The target is a bacterial ester cyclase.

Target sequence: MATIQTSALTVAQKQSLETFYRAFSDKNPNLLDEAVTSDWQDIPLAPGQAPGPEGMKPLMPMFFTAFPDLQIIIDEVIAQPNRAGVRARIVATHQGEIFGLQPTGKPVSIALHEFHHFDRDRISHTWHLEDWFGMLHQIGAWSPAALPS

Starting antibody Fv, numbered sequentially along its heavy (H:) and light (L:) chains: VH: EVQLVESGGGLVQPGGSLRLSCAASGFTIFFTTMNWVRQAPGKGLEWVGEIKSLLDGGTTHYAESVKGRFTISRDDSKNSLYLQMNSLKTEDTAVYYCARAPNFYYYGVRGPFQNNPWGQGTTVTVSS VL: DIVMTQTPLSLSVTPGQPASISCKSSQSLLDDDGYTLLNWVLQKPGQSPQRLIYEVSNRDSGVPDRFSGSGSGTDFTLKISRVEAEDVGVYYCMQSLTYLTFGQGTKLEIK

All structures and binding effects described here are computed, not measured.

## Design 1

The predicted effect of H:p.Leu54Pro on binding is positive. The starting antibody cannot be placed reliably on the target, whereas this variant can. H:Pro54, in CDR-H2, makes no lasting contact here, so its rigid ring may help by shaping the loop. This becomes the working design.

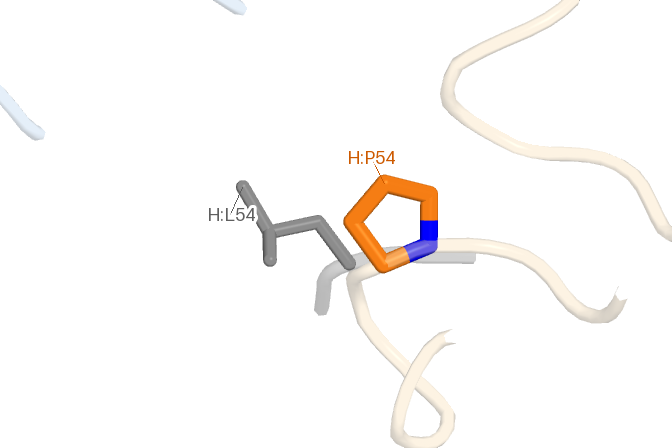
H:p.Leu54Pro, old side chain gray and new orange; target residues, blue elsewhere, are too distant to appear. Dashes in these pictures mark polar contacts in a single prediction; some don't hold up in repeat predictions, and the text doesn't count them.

## Design 2

With H:p.Tyr107Met and H:p.Phe113Asn, the antibody is a far weaker predicted hit than the working design. In CDR-H3, H:Tyr107 lies against target Ala46, Leu59 and Phe99, and H:Phe113 against target Glu97 and Gly100. Without these rings, no dependable binding mode emerges. Either loss could be responsible, and neither substitution is kept.

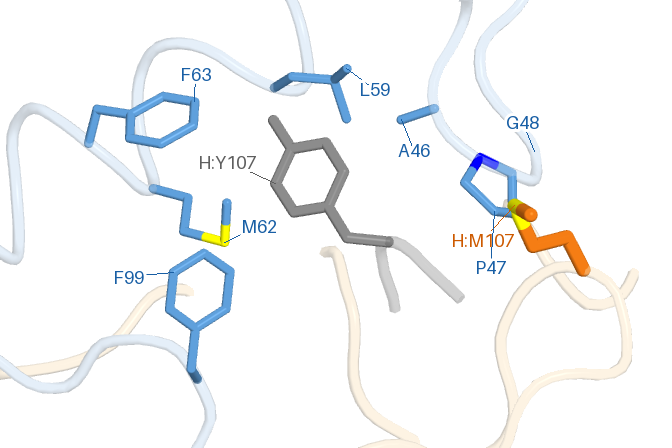
H:p.Tyr107Met overlaid on the earlier pose, with target Ala46, Leu59 and Phe99.

## Design 3

H:p.Leu55Gly is predicted to strengthen binding greatly. The CDR-H2 leucine rests on target Gly48, while glycine only grazes target Pro47 and Gly48. H:Phe30 now reaches that same Gly48, although H:Tyr106 loses a hydrogen bond to the target Phe99 backbone. Removing bulk probably lets the antibody settle better against this loop. The substitution is kept.

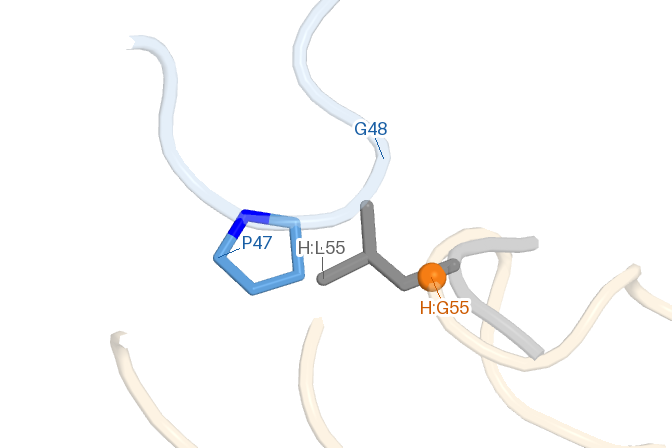
H:p.Leu55Gly near target Pro47 and Gly48, with the old binder overlaid on the new pose.

## Design 4

After H:p.Phe31Leu and H:p.Phe113His, predicted binding is sharply reduced. H:Phe31 in CDR-H1 ordinarily meets target Ala46, Leu59 and Met62, while H:Phe113 covers target Glu97 and Gly100. The variant's placement is uncertain, perhaps because leucine offers less surface or histidine is more polar. Both are dropped.

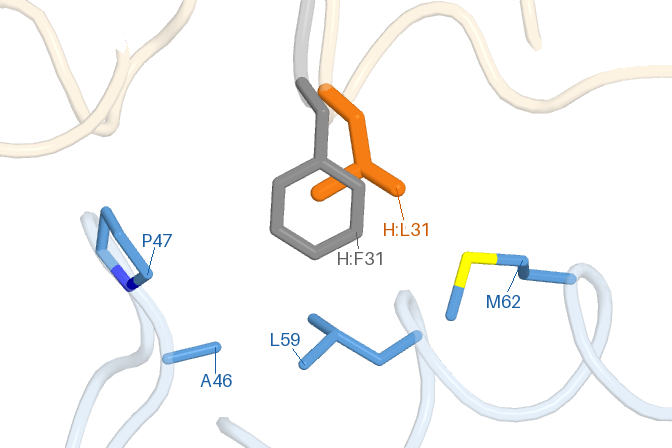
H:p.Phe31Leu overlaid on the earlier pose, with target Ala46, Leu59 and Met62.

## Design 5

The computed effect of H:p.Thr28Val with H:p.Tyr105Trp is positive. In CDR-H1, valine replaces a hydroxyl with a methyl, keeping target Met62 and adding Pro61 on the same helix. In CDR-H3, tryptophan reaches target Pro47, where tyrosine has no consistent partner. H:Phe30 also gains target Gln49. Extra nonpolar contact at either substituted site could explain the gain, and both are carried forward.

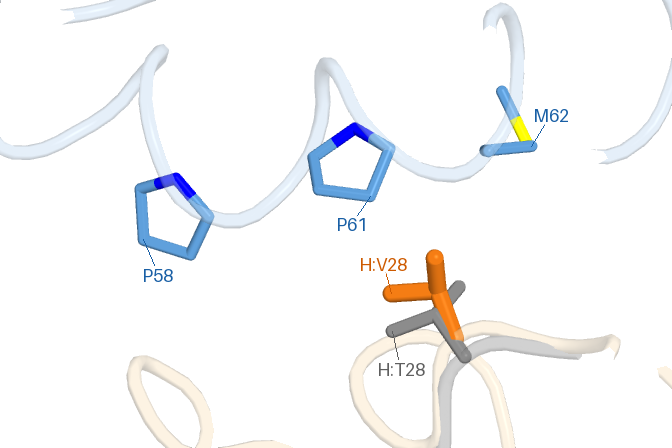
H:p.Thr28Val beside target Pro58, Pro61 and Met62.

## Design 6

With H:p.Pro54Gln and H:p.Arg100Gly, the antibody is a much weaker predicted hit. In the working design, H:Pro54 now touches target Gly48, and H:Arg100 in CDR-H3 forms a salt bridge with target Glu97. The variant has no reliable pose, plausibly through loss of the charge pair or looser loops. Neither substitution is retained.

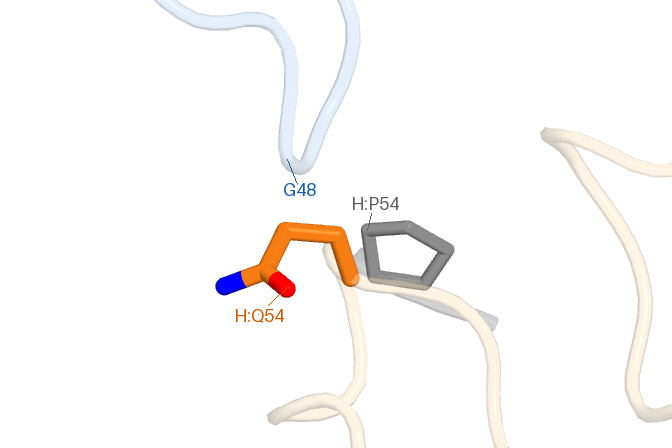
H:p.Pro54Gln overlaid on the earlier pose, beside target Gly48.

## Design 7

Together, H:p.Ser53Gly and H:p.Tyr106Trp are predicted to leave binding about unchanged. Neither serine nor glycine at this CDR-H2 position engages the target consistently. In CDR-H3, tryptophan meets target Met62 and Phe99 just as tyrosine does, so the larger ring finds no new partner. The working design stands.

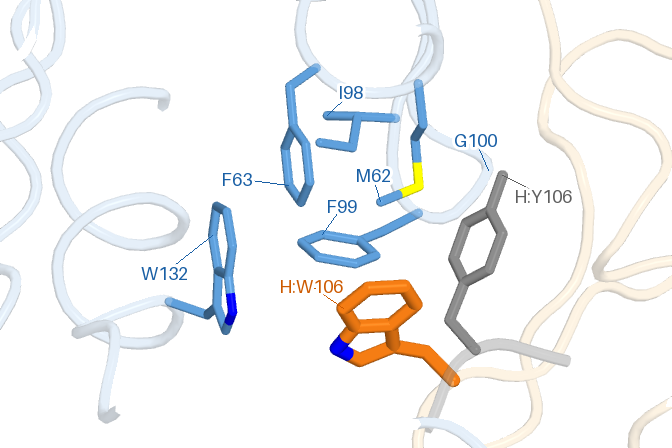
H:p.Tyr106Trp among target Met62, Phe63, Phe99 and Trp132.

## Design 8

After H:p.Phe104Met and H:p.Gly111Phe, predicted binding is greatly improved. Both lie in CDR-H3. Methionine keeps the contact with target Phe99 but gives up target Gly100, and the new H:Phe111 reaches target Phe99 from a previously unengaged position. H:Tyr107 also gains contact with target Pro44 and Leu45, hydrogen bonding to the former's backbone. Fuller enclosure of target Phe99 is a likely explanation, although the pair's contributions are not separated. Both join the working design.

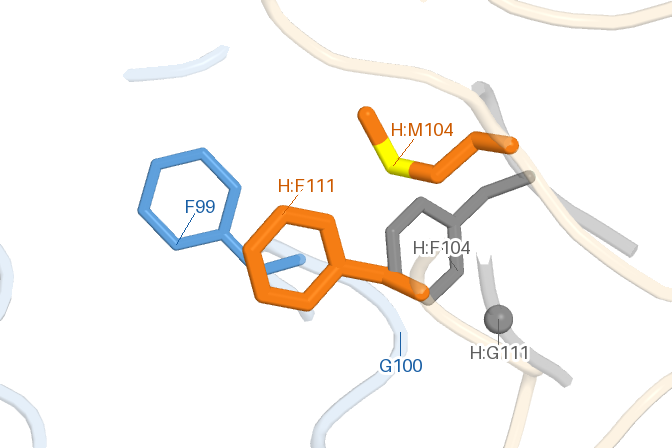
H:p.Phe104Met and H:p.Gly111Phe beside target Phe99 and Gly100.

## Design 9

The predicted effect of H:p.Phe111Val is negative. Valine still touches target Phe99, but H:Pro54 loses target Gly48, H:Tyr106 loses target Met62, and H:Tyr107 trades its hydrogen bond to the target backbone at Pro44 for one at Leu45. The smaller side chain seems to shift the interface, and new contacts with target Ala46 and Pro47 do not compensate. Phenylalanine stays.

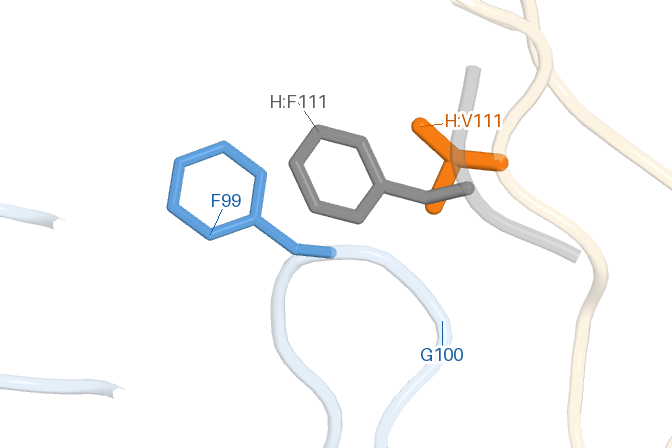
H:p.Phe111Val beside target Phe99 and Gly100.

## Design 10

With H:p.Phe30Glu, the antibody is a far weaker predicted hit. The CDR-H1 ring lies against target Gly48, Gln49 and Leu59, whereas glutamate merely skims that area. H:Pro54 also loses target Gly48. A carboxylate is costly to strip of water and probably suits this uncharged patch poorly. The substitution is dropped.

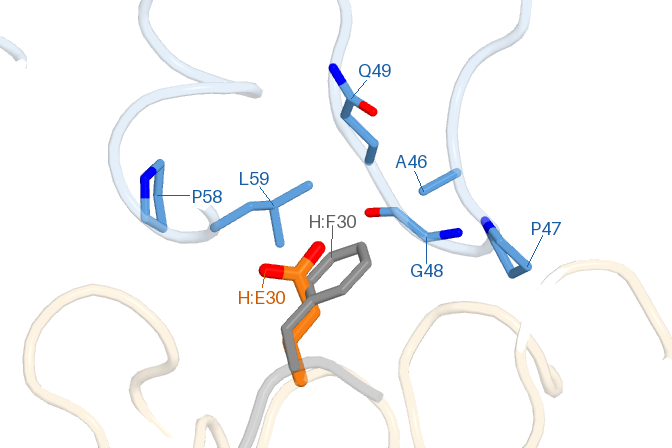
H:p.Phe30Glu near target Gly48, Gln49 and Leu59.

## Design 11

H:p.Phe111Ile is predicted to weaken binding. Isoleucine retains target Phe99, yet H:Tyr106 loses target Met62 and H:Tyr107 loses target Pro44, hydrogen bond included. Other contacts form with target Ala46 and Pro47. The resemblance to valine suggests that hydrophobicity alone is insufficient and that the ring's reach or flatness matters. The working design is unchanged.

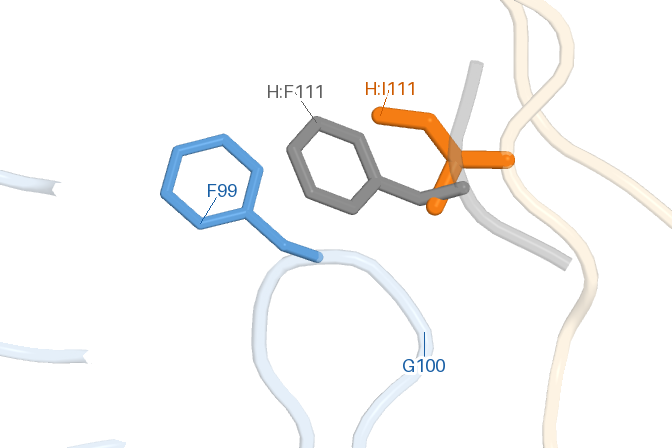
H:p.Phe111Ile beside target Phe99 and Gly100.

## Design 12

After H:p.Val28Thr and H:p.Tyr106Trp, modelled binding is reduced. Threonine keeps target Met62 but loses target Pro61. Tryptophan adds target Ala46 to the tyrosine's partners, while H:Phe30 and H:Phe31 gain target Pro58 and Ala46, respectively. Since tryptophan is tolerated in Design 7, losing valine is the likelier cause, though the backgrounds differ. Neither is kept.

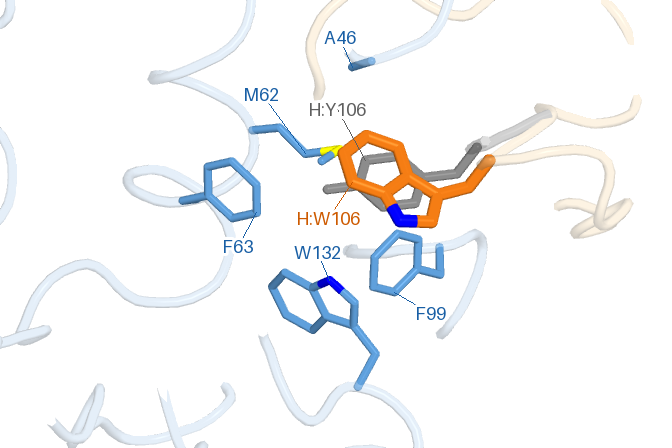
H:p.Tyr106Trp with target Ala46, Met62 and Phe99.

## Design 13

The computed effect of H:p.Tyr106Glu is strongly negative. Tyrosine spans target Met62 and Phe99, while glutamate finds no stable partner. Neighbouring H:Tyr107 also loses its hold on target Pro44 and Leu45. This hydrophobic site appears to accept either aromatic residue tried, but not a smaller, charged one. Tyrosine stays.

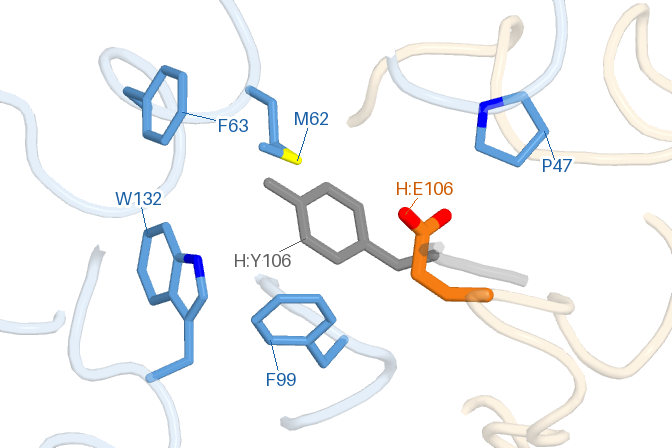
H:p.Tyr106Glu among target Met62, Phe63, Phe99 and Trp132.

## Design 14

With H:p.Tyr106Trp and H:p.Gln114Pro, the antibody is a much weaker predicted hit and cannot be positioned with confidence. In the working design, H:Tyr106 meets target Met62 and Phe99. H:Gln114, also in CDR-H3, hydrogen bonds backbone to backbone with target Gly100, touches target Leu101 and bonds to the backbone of target Gln102. Proline lacks an amide hydrogen and constrains the chain, making it a likelier culprit than the previously tolerated tryptophan. Both are dropped.

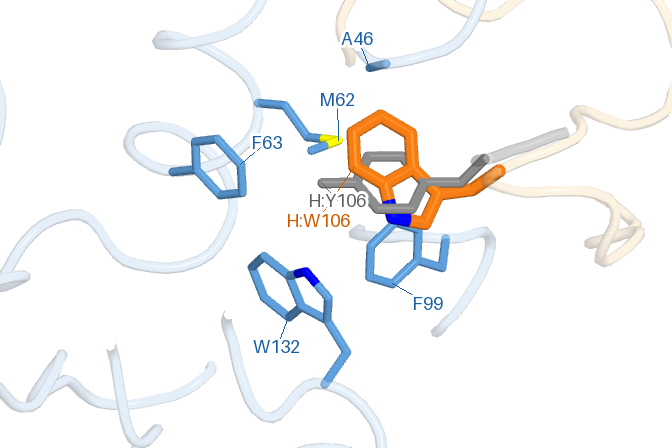
H:p.Tyr106Trp near target Ala46, Met62 and Phe99.

## Design 15

Together, H:p.Gly55Phe and H:p.Arg100Asn are predicted to weaken binding severely, leaving no trustworthy pose. Phenylalanine restores bulk where glycine just brushes target Pro47 and Gly48, and neutral asparagine cannot form the salt bridge to target Glu97. Crowding would fit Design 3, and a lost charge pair would fit Design 6. Neither substitution is kept.

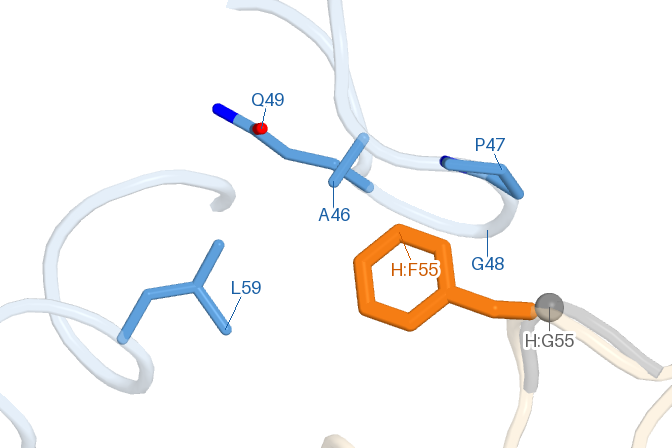
H:p.Gly55Phe overlaid on the earlier pose, with target Pro47, Gly48 and Gln49.

## Design 16

After H:p.Gln114Val, predicted binding is reduced. Valine preserves the main-chain hydrogen bond with target Gly100 but loses target Leu101 and the bond to target Gln102, while H:Tyr107 gains target Pro47. Glutamine's length and polar tip therefore seem to contribute beyond the backbone pairing, and it is retained.

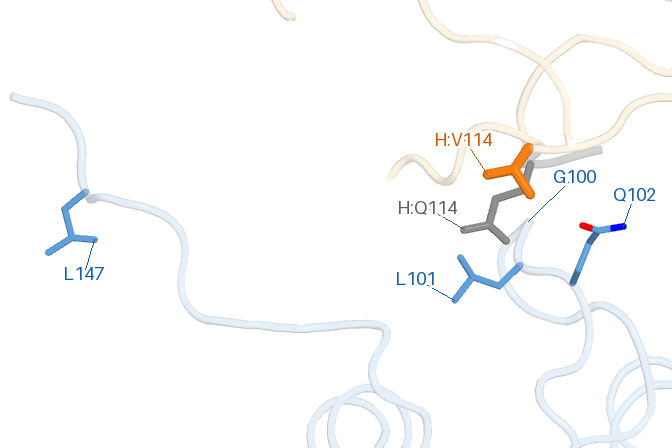
H:p.Gln114Val beside target Gly100, Leu101 and Gln102.

## The resulting antibody

Design 8 ranks highest, with predicted binding far better than the start and a confidently modelled interface. It carries H:p.Thr28Val, H:p.Leu54Pro, H:p.Leu55Gly, H:p.Phe104Met, H:p.Tyr105Trp and H:p.Gly111Phe.

Final sequence: VH: EVQLVESGGGLVQPGGSLRLSCAASGFVIFFTTMNWVRQAPGKGLEWVGEIKSPGDGGTTHYAESVKGRFTISRDDSKNSLYLQMNSLKTEDTAVYYCARAPNMWYYGVRFPFQNNPWGQGTTVTVSS VL: DIVMTQTPLSLSVTPGQPASISCKSSQSLLDDDGYTLLNWVLQKPGQSPQRLIYEVSNRDSGVPDRFSGSGSGTDFTLKISRVEAEDVGVYYCMQSLTYLTFGQGTKLEIK

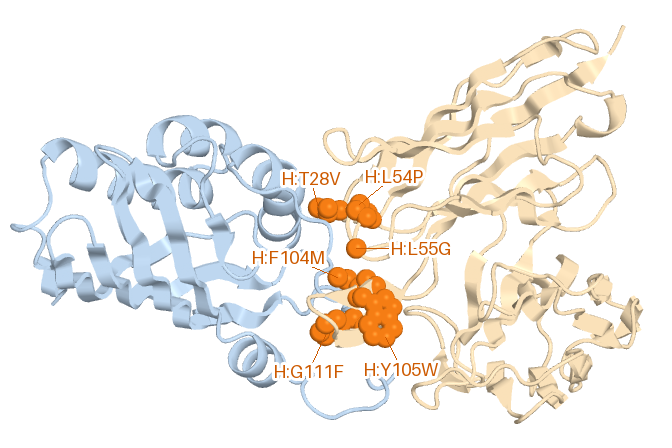
The whole complex, target pale blue and binder pale orange, with side chains that differ from the start as orange spheres.

The predictions favor a largely hydrophobic interface carried by the heavy chain. H:Met104, H:Tyr106 and H:Phe111 surround target Phe99, with aromatic rings preferred at the last two positions. H:Val28, H:Phe30 and H:Phe31 supply nonpolar surface for target Leu59, Pro61 and Met62. H:Tyr107 both lies along and hydrogen bonds to the target loop from Pro44 to Ala46, while rigid H:Pro54 and minimal H:Gly55 suit the approach to target Gly48.

Along the target loop from Glu97 to Gln102, the favored arrangement combines the positive charge of H:Arg100, the ring of H:Phe113 and the hydrogen bonds of H:Gln114. Support for H:Val28, H:Phe31, H:Arg100, H:Met104, H:Tyr107 and H:Phe113 comes only from paired substitutions and is less certain.

The predictions argue against acidic residues in place of H:Phe30 or H:Tyr106, bulk at H:Gly55, smaller branched side chains at H:Phe111, and valine or probably proline at H:Gln114.